# Mutating a minibinder against a bacterial plasmid stabilization system protein

Target sequence: MYKVVLTRKAKAFYANADKVLARKIAKSFDILEQTPYQHPNIKFLKGELKGYYRYRVGDYRIIYEIDDQIIQVIVIKIAHRSQVY

Starting minibinder, 92 residues: MRRRYTLQLILHPPDSPISAAEAARRAEAFLRRRLGPLAARAKLRVTARNGYLTITGDGPSRRPYEPPPSGEEAELDRRLDRAAAELERRLQ

Modelled complex:
């Protein structure tokens, strides 16, 4: 099982999210702990964000990378889909 | 029982003029100065890996992205967040 960790900016976004969004994000983290590579909401990114994954939560995106050497999912940022790319 | 958790992650870009090892040393010293006894009691450490500085410390068994309950842990979380923001600026 992967350990989900957040950068300072991702943690701040999560702390400021309303209850409905925060609950959805927390459920997404549960999924990332178990299957960070494969889920209907997961895509591997290209271009400027090559090497990262995104998990779709409504109009928001969780941008993360995976470190298999230490079994961690590192959440880089959480942002509205219009501000991710 | 208290366990070691990742409390904060700070970006340290690979093209930074400050090496990862030096950035981690400076970050740990800064946190000790800024947070004083809170840093010592939480046994804060900073290590570097894959473009990040990882701040770890002792805490109750919980997910690090959940709000701390109250008391000293909540004070540490608030002060660490402010200190980490300043630390990011200094290391850029």
């Amino acid at each position: 099982m992967y350990k989900v960790v957040l950068t300072r900016k991702a943690k701040a976004f999560y702390a400021n999210a309303d209850k409905v969004l925060a609950r959805k994000i927390a459920k997404s983290f549960d999924i990332l702990e178990q299957t960070p590579y494969q889920h209907p909401n997961i895509k591997f990114l290209k271009g400027e964000l090559k090497g990262y994954y995104r998990y779709r939560v409504g109009d928001y995106r969780i941008i993360y990378e995976i470190d298999d050497q230490i079994i961690q999912v590192i959440v880089i940022k959480i942002a509205h889909r219009s501000q991710v790319y | 029982m208290r366990r070691r958790y990742t409390l904060q992650l700070i970006l340290h870009p690979p093209d930074s003029p400050i090496s990862a090892a030096e950035a981690a040393r400076r970050a740990e010293a800064f946190l000790r100065r800024r947070l004083g006894p809170l840093a010592a009691r939480a046994k804060l450490r900073v290590t570097a890996r894959n473009g990040y500085l990882t701040i770890t410390g002792d805490g109750p068994s919980r997910r690090p992205y959940e709000p701390p309950p109250s008391g000293e842990e909540a004070e540490l979380d608030r002060r660490l967040d402010r200190a980490a923001a300043e630390l990011e600026r200094r290391l850029q």

All structures and binding changes here came from computational predictions, not measurements.

## Leucine 9 to phenylalanine

Per the model, binding moved downward after leucine 9 to phenylalanine. In the binder's first strand, Leu9 had lain against target Val5, Leu6 and Thr7 and formed a backbone hydrogen bond with target Arg8. The mutant could not be placed reliably, perhaps because a rigid ring crowded this strand pairing. The starting design remained the incumbent.

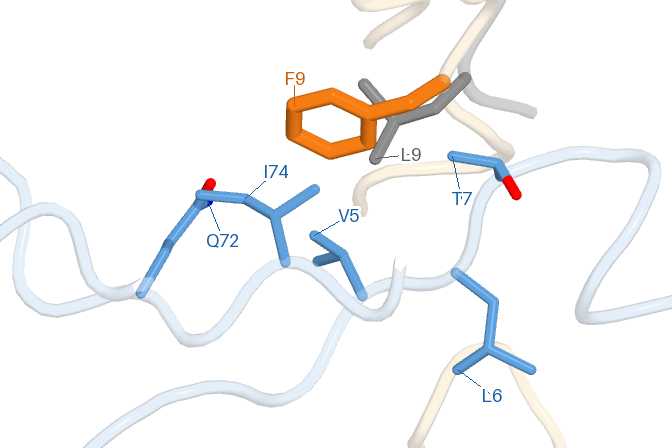
Leucine 9 to phenylalanine near target Val5, Leu6, Thr7, Gln72 and Ile74, with the old side chain gray, the new one orange and target residues blue. Throughout, dashed lines are the polar contacts of just the one model drawn; the text follows the consensus of the predictions, so the two can differ.

## Alanine 84 to tryptophan

Alanine 84 to tryptophan was predicted to be very harmful to binding. Ala84, in the binder's third helix, had only grazed target Arg8. With tryptophan no dependable complex emerged, suggesting that the light contact did not mean there was room to fill. The mutation was dropped.

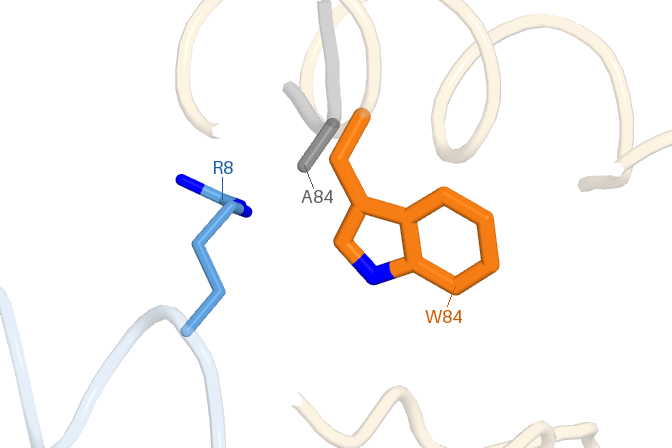
Alanine 84 to tryptophan beside target Arg8.

## Histidine 12 to phenylalanine and tyrosine 65 to tryptophan

The binder with histidine 12 to phenylalanine and tyrosine 65 to tryptophan was a stronger predicted hit than the incumbent. Both positions lay in loops, and residue 12 had no persistent target contact in either form. Tyr65 had rested on target Leu6, Tyr14 and Phe29; Trp65 kept these and reached Val4, Ala26 and Glu33, although binder Leu9 lost touch with target Val5.

The broader ring plausibly covered this largely hydrophobic patch better, but neither mutation was tested alone. Both were carried forward.

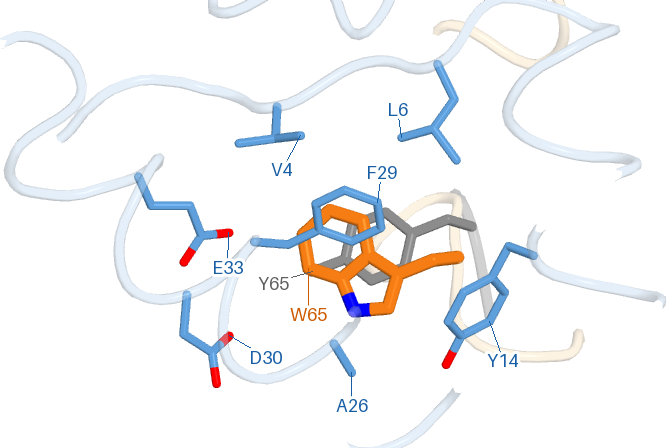
Tyrosine 65 to tryptophan among target Val4, Leu6, Tyr14, Ala26, Phe29, Asp30 and Glu33.

## Arginine 49 to valine

The modeled interaction suffered with arginine 49 to valine. From the binder's second strand, Arg49 had formed a salt bridge with target Asp67, hydrogen-bonded to Gln69 and leaned on Ile70. Valine, short and uncharged, held none of these, which probably explained the decline. Elsewhere, binder Leu9 regained target Val5, while binder Tyr52 stopped packing against target Glu65. Arg49 stayed.

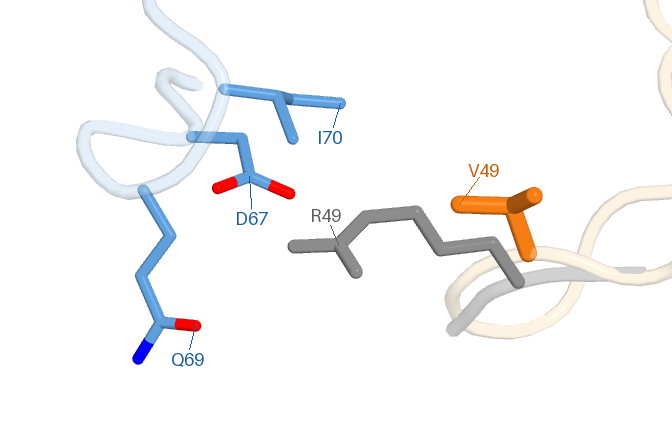
Arginine 49 to valine near target Asp67, Gln69 and Ile70.

## Glycine 57 to alanine

When glycine 57 to alanine was modeled, the complex was stabilized. Neither residue made lasting target contact from this site in the binder's third strand. The gains appeared in the first strand: Gln8 met target Arg8, while Leu9 recovered target Val5 and added a backbone hydrogen bond with target Leu6. Alanine restricts the backbone more than glycine, so it may have steadied the sheet. This mutant became the incumbent.

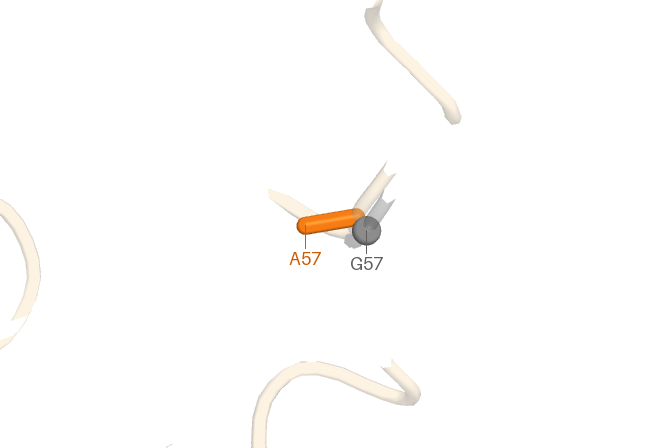
Glycine 57 to alanine, with no target residue close enough to be drawn.

## Glutamine 8 to asparagine and tyrosine 52 to tryptophan

By the model's reckoning, the mutant with glutamine 8 to asparagine and tyrosine 52 to tryptophan was a weaker binder than the incumbent. Asn8 still touched target Arg8 and added a hydrogen bond to its backbone. In the third strand, Trp52 kept tyrosine's hydrogen bond to target Glu65 and its contacts with Ile74 and Ile76, but packed against Thr7 instead of Glu65.

Binder Leu7 gained a backbone hydrogen bond to target Lys11, yet Leu9 lost its backbone bonds to target Leu6 and Arg8, and binder Arg63 stopped packing against target Glu33. Disturbed strand pairing may have outweighed the gains, though either mutation could have caused it. Neither was kept.

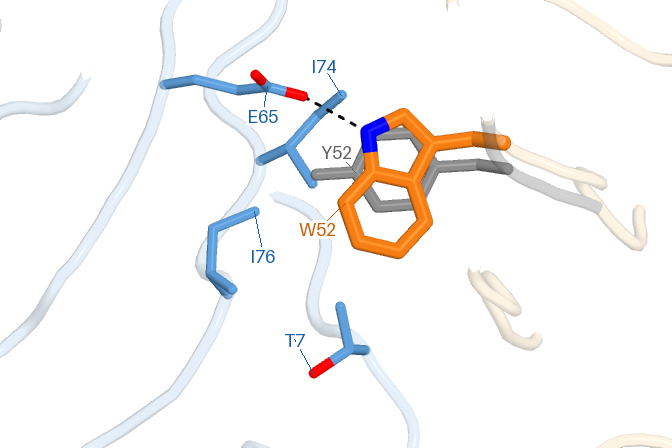
Tyrosine 52 to tryptophan near target Thr7, Glu65, Ile74 and Ile76.

## Arginine 49 to serine

Predicted binding fell below the incumbent's after arginine 49 to serine. The links to target Asp67, Gln69 and Ile70 disappeared, as did binder Arg63's packing against target Glu33. Serine is polar, but apparently lacked the reach and charge needed here. The incumbent stood.

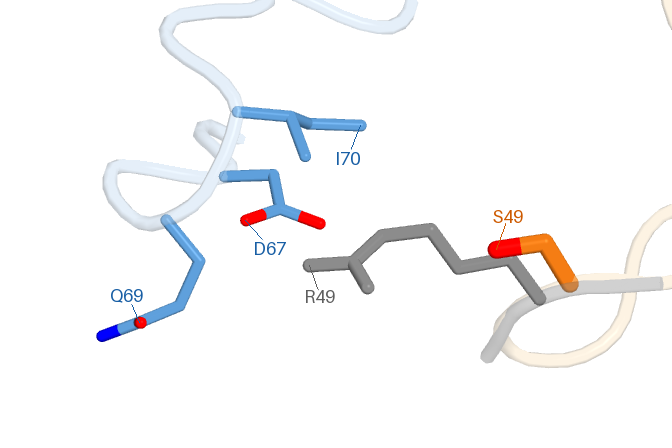
Arginine 49 to serine near target Asp67, Gln69 and Ile70.

## Arginine 49 to methionine

For computed binding, arginine 49 to methionine was severely harmful. Methionine was long enough to retain target Ile70, but offered no salt bridge to Asp67 or hydrogen bond to Gln69. All three replacements thus pointed to the importance of arginine's charged tip, although the contacts did not explain why this drop was so large. Arg49 was retained.

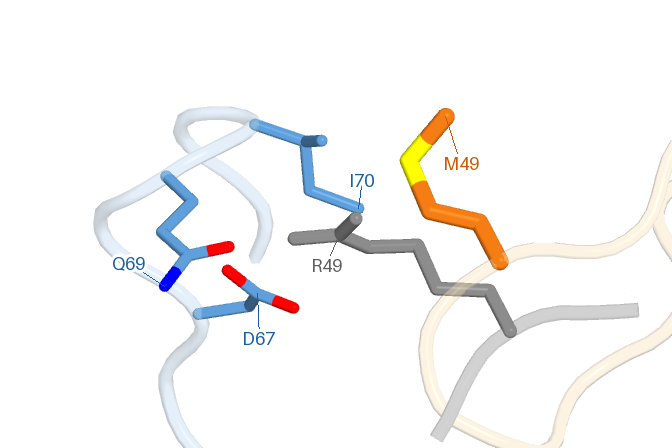
Arginine 49 to methionine near target Asp67, Gln69 and Ile70.

## Glutamine 8 to alanine

Glutamine 8 to alanine gave a predicted hit comparable to the incumbent. Ala8 still touched target Arg8, suggesting that glutamine's amide had contributed little. Binder Leu7 gained a backbone hydrogen bond to target Lys11, Leu9 settled against target Leu6, and binder Asp81 switched its salt bridge from target Lys11 to Arg8. The incumbent kept its place.

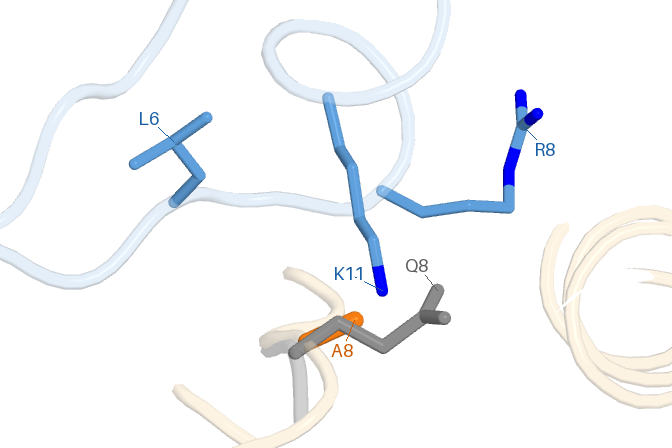
Glutamine 8 to alanine near target Leu6, Arg8 and Lys11.

## Alanine 84 to valine

The predicted interaction suffered badly with alanine 84 to valine. In the incumbent, Ala84 sat against target Arg8; with valine, the binding arrangement became uncertain. As with tryptophan, crowding was a plausible cause, and valine's branched side chain also suits helices less well. Ala84 stayed.

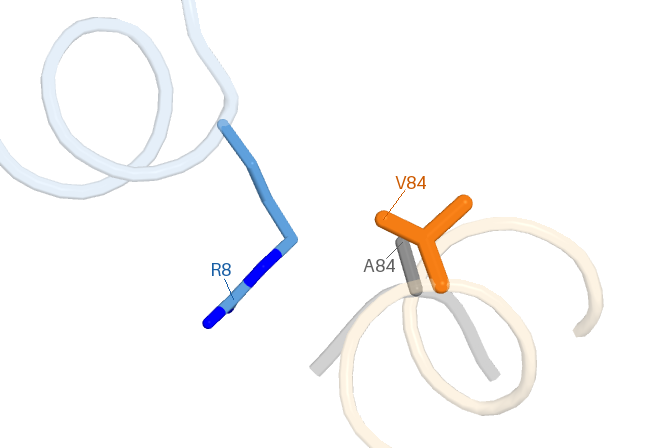
Alanine 84 to valine beside target Arg8.

## Glutamine 8 to asparagine and tryptophan 65 to methionine

When glutamine 8 to asparagine and tryptophan 65 to methionine were modeled together, the complex was greatly destabilized. Gln8 had contacted target Arg8, and Trp65 had covered target Val4, Tyr14, Ala26 and Phe29. The mutant had no trustworthy placement. A flexible methionine might have replaced the broad ring poorly, but its effect could not be separated from that of Asn8. Both were discarded.

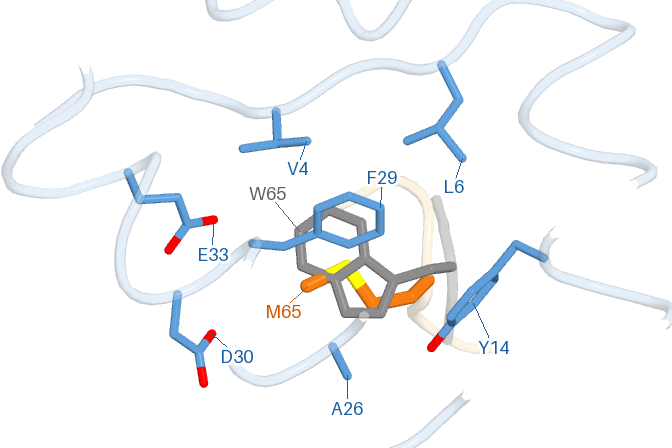
Tryptophan 65 to methionine among target Val4, Leu6, Tyr14, Ala26, Phe29, Asp30 and Glu33.

## Alanine 85 to lysine and glutamate 88 to alanine

The model judged the mutant with alanine 85 to lysine and glutamate 88 to alanine a far weaker binder than the incumbent. Both third-helix residues had touched target Arg8, with Glu88 also forming a salt bridge to it. No convincing complex was found. Adding a positive charge near that arginine and removing its acidic partner could each have hurt. The pair was set aside.

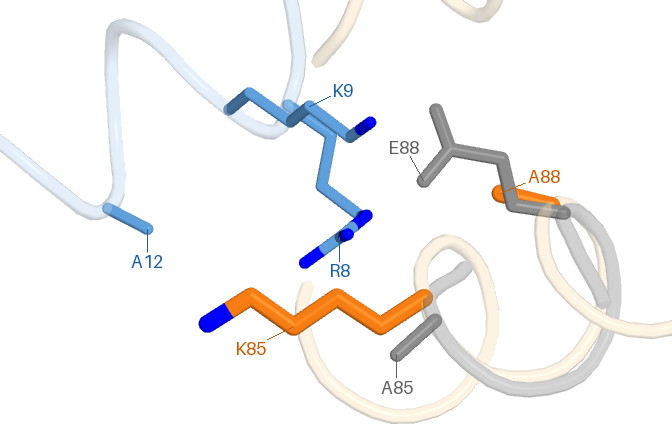
Alanine 85 to lysine and glutamate 88 to alanine near target Arg8, Lys9 and Ala12, with the mutant laid onto the earlier design's pose.

## Aspartate 81 to glutamate

Per the model, binding moved sharply downward after aspartate 81 to glutamate. This third-helix residue kept its salt bridge with target Lys11, but binder Asp77 lost its own bridge to that lysine. Binder Leu9 also lost its backbone bond to target Leu6, and Arg63 its packing against target Glu33. The extra methylene may have shifted the binder, so preserving charge was not enough. Asp81 stayed.

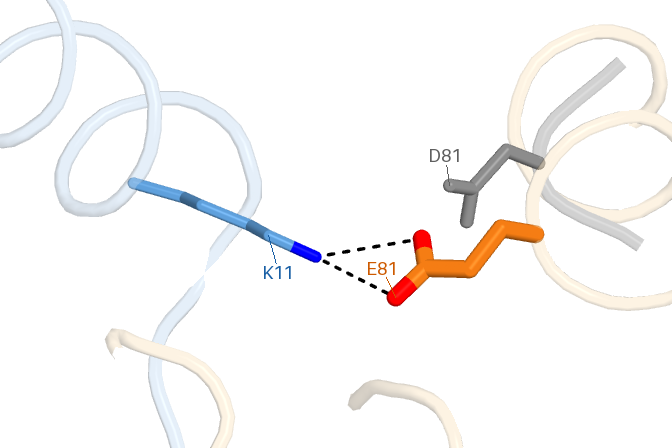
Aspartate 81 to glutamate beside target Lys11, with the old binder laid onto the new pose.

## Glutamine 8 to asparagine and alanine 84 to lysine

Glutamine 8 to asparagine with alanine 84 to lysine was highly detrimental to predicted binding. Both original residues had touched target Arg8, and the mutant's position on the target was unresolved. A large, positive lysine fitted the suspicion of crowding at position 84 and could also repel the arginine. However, every mutant containing Asn8 had also fared worse, so the cause remained ambiguous. Neither mutation was kept.

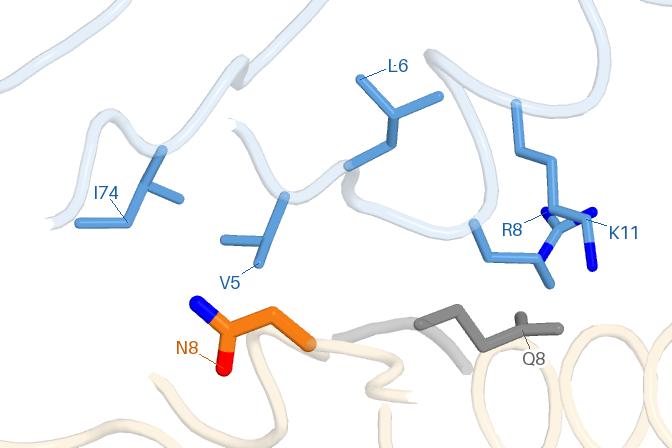
Glutamine 8 to asparagine near target Val5, Leu6, Arg8, Lys11 and Ile74, with the mutant laid onto the earlier design's pose.

## Glutamate 88 to arginine

The binder with glutamate 88 to arginine was a much weaker predicted hit than the incumbent. Glu88 had nestled against target Arg8 and paired with its charge. The mutant yielded no reliable complex, probably because the reversal replaced attraction with repulsion near target Arg8 and Lys9. Glu88 was retained.

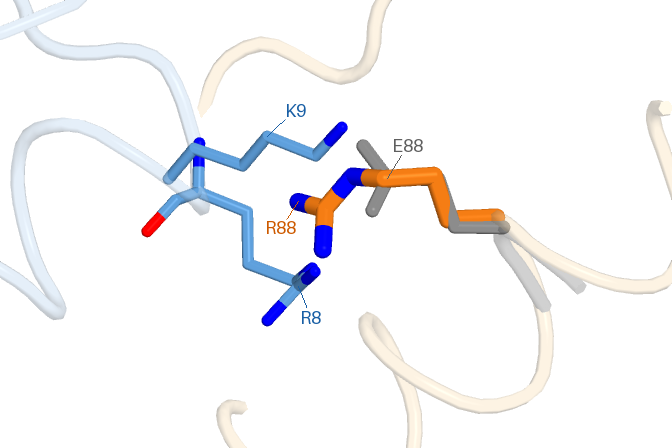
Glutamate 88 to arginine near target Arg8 and Lys9, with the mutant laid onto the earlier design's pose.

## Glutamine 8 to methionine

The modeled interaction benefited greatly from glutamine 8 to methionine. Met8 kept the contact with target Arg8 and extended to Lys11. Arginine and lysine carry hydrocarbon stems beneath their charges, and a long nonpolar side chain could plausibly lie along both. That reading also fitted alanine, which was nonpolar but short and had made little difference. This mutant became the incumbent.

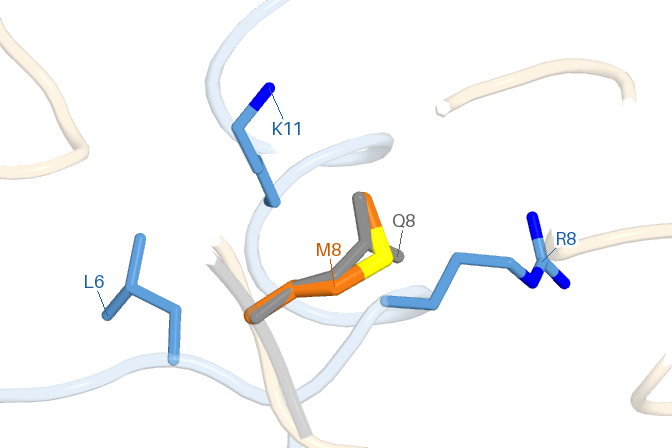
Glutamine 8 to methionine near target Leu6, Arg8 and Lys11.

## The final design and what the target wanted

The best design carried glutamine 8 to methionine, histidine 12 to phenylalanine, glycine 57 to alanine and tyrosine 65 to tryptophan. Its interface was confidently modeled, and it was predicted to bind far better than the start.

Final sequence: MRRRYTLMLILFPPDSPISAAEAARRAEAFLRRRLGPLAARAKLRVTARNGYLTITADGPSRRPWEPPPSGEEAELDRRLDRAAAELERRLQ

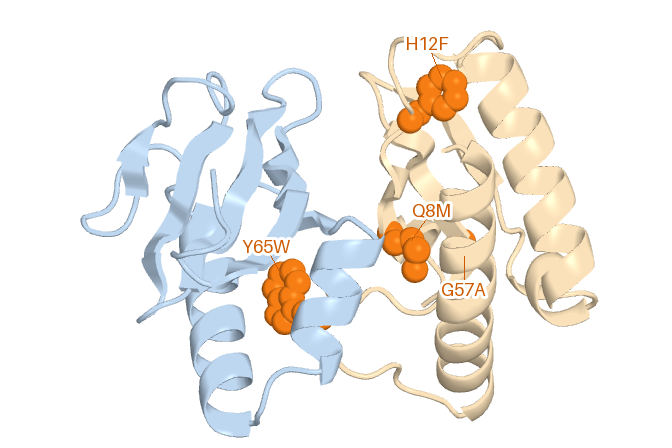
The whole final complex, with the target pale blue, the binder pale orange and side chains that differ from the start as orange spheres.

The predictions favored a first binder strand paired with the backbone of target Leu6 and Arg8, with leucine at position 9 and a long nonpolar methionine at 8. Behind the interface, alanine was preferred to glycine at 57. Binder Trp65 covered target Val4, Tyr14, Ala26 and Phe29, and Tyr52 met target Glu65, Ile74 and Ile76, though both positions were tested only in double mutants.

They also favored complementary charges: binder Arg49 at target Asp67, Asp77 and Asp81 at target Lys11, and Glu88 at target Arg8, with small alanines at 84 and 85 alongside. Binder Arg63 paired with target Glu33 but was never varied. The changes to avoid, according to the model, were a phenylalanine at 9, added bulk at 84, an uncharged residue at 49, a longer acid at 81, and positive charge on the helix facing target Arg8.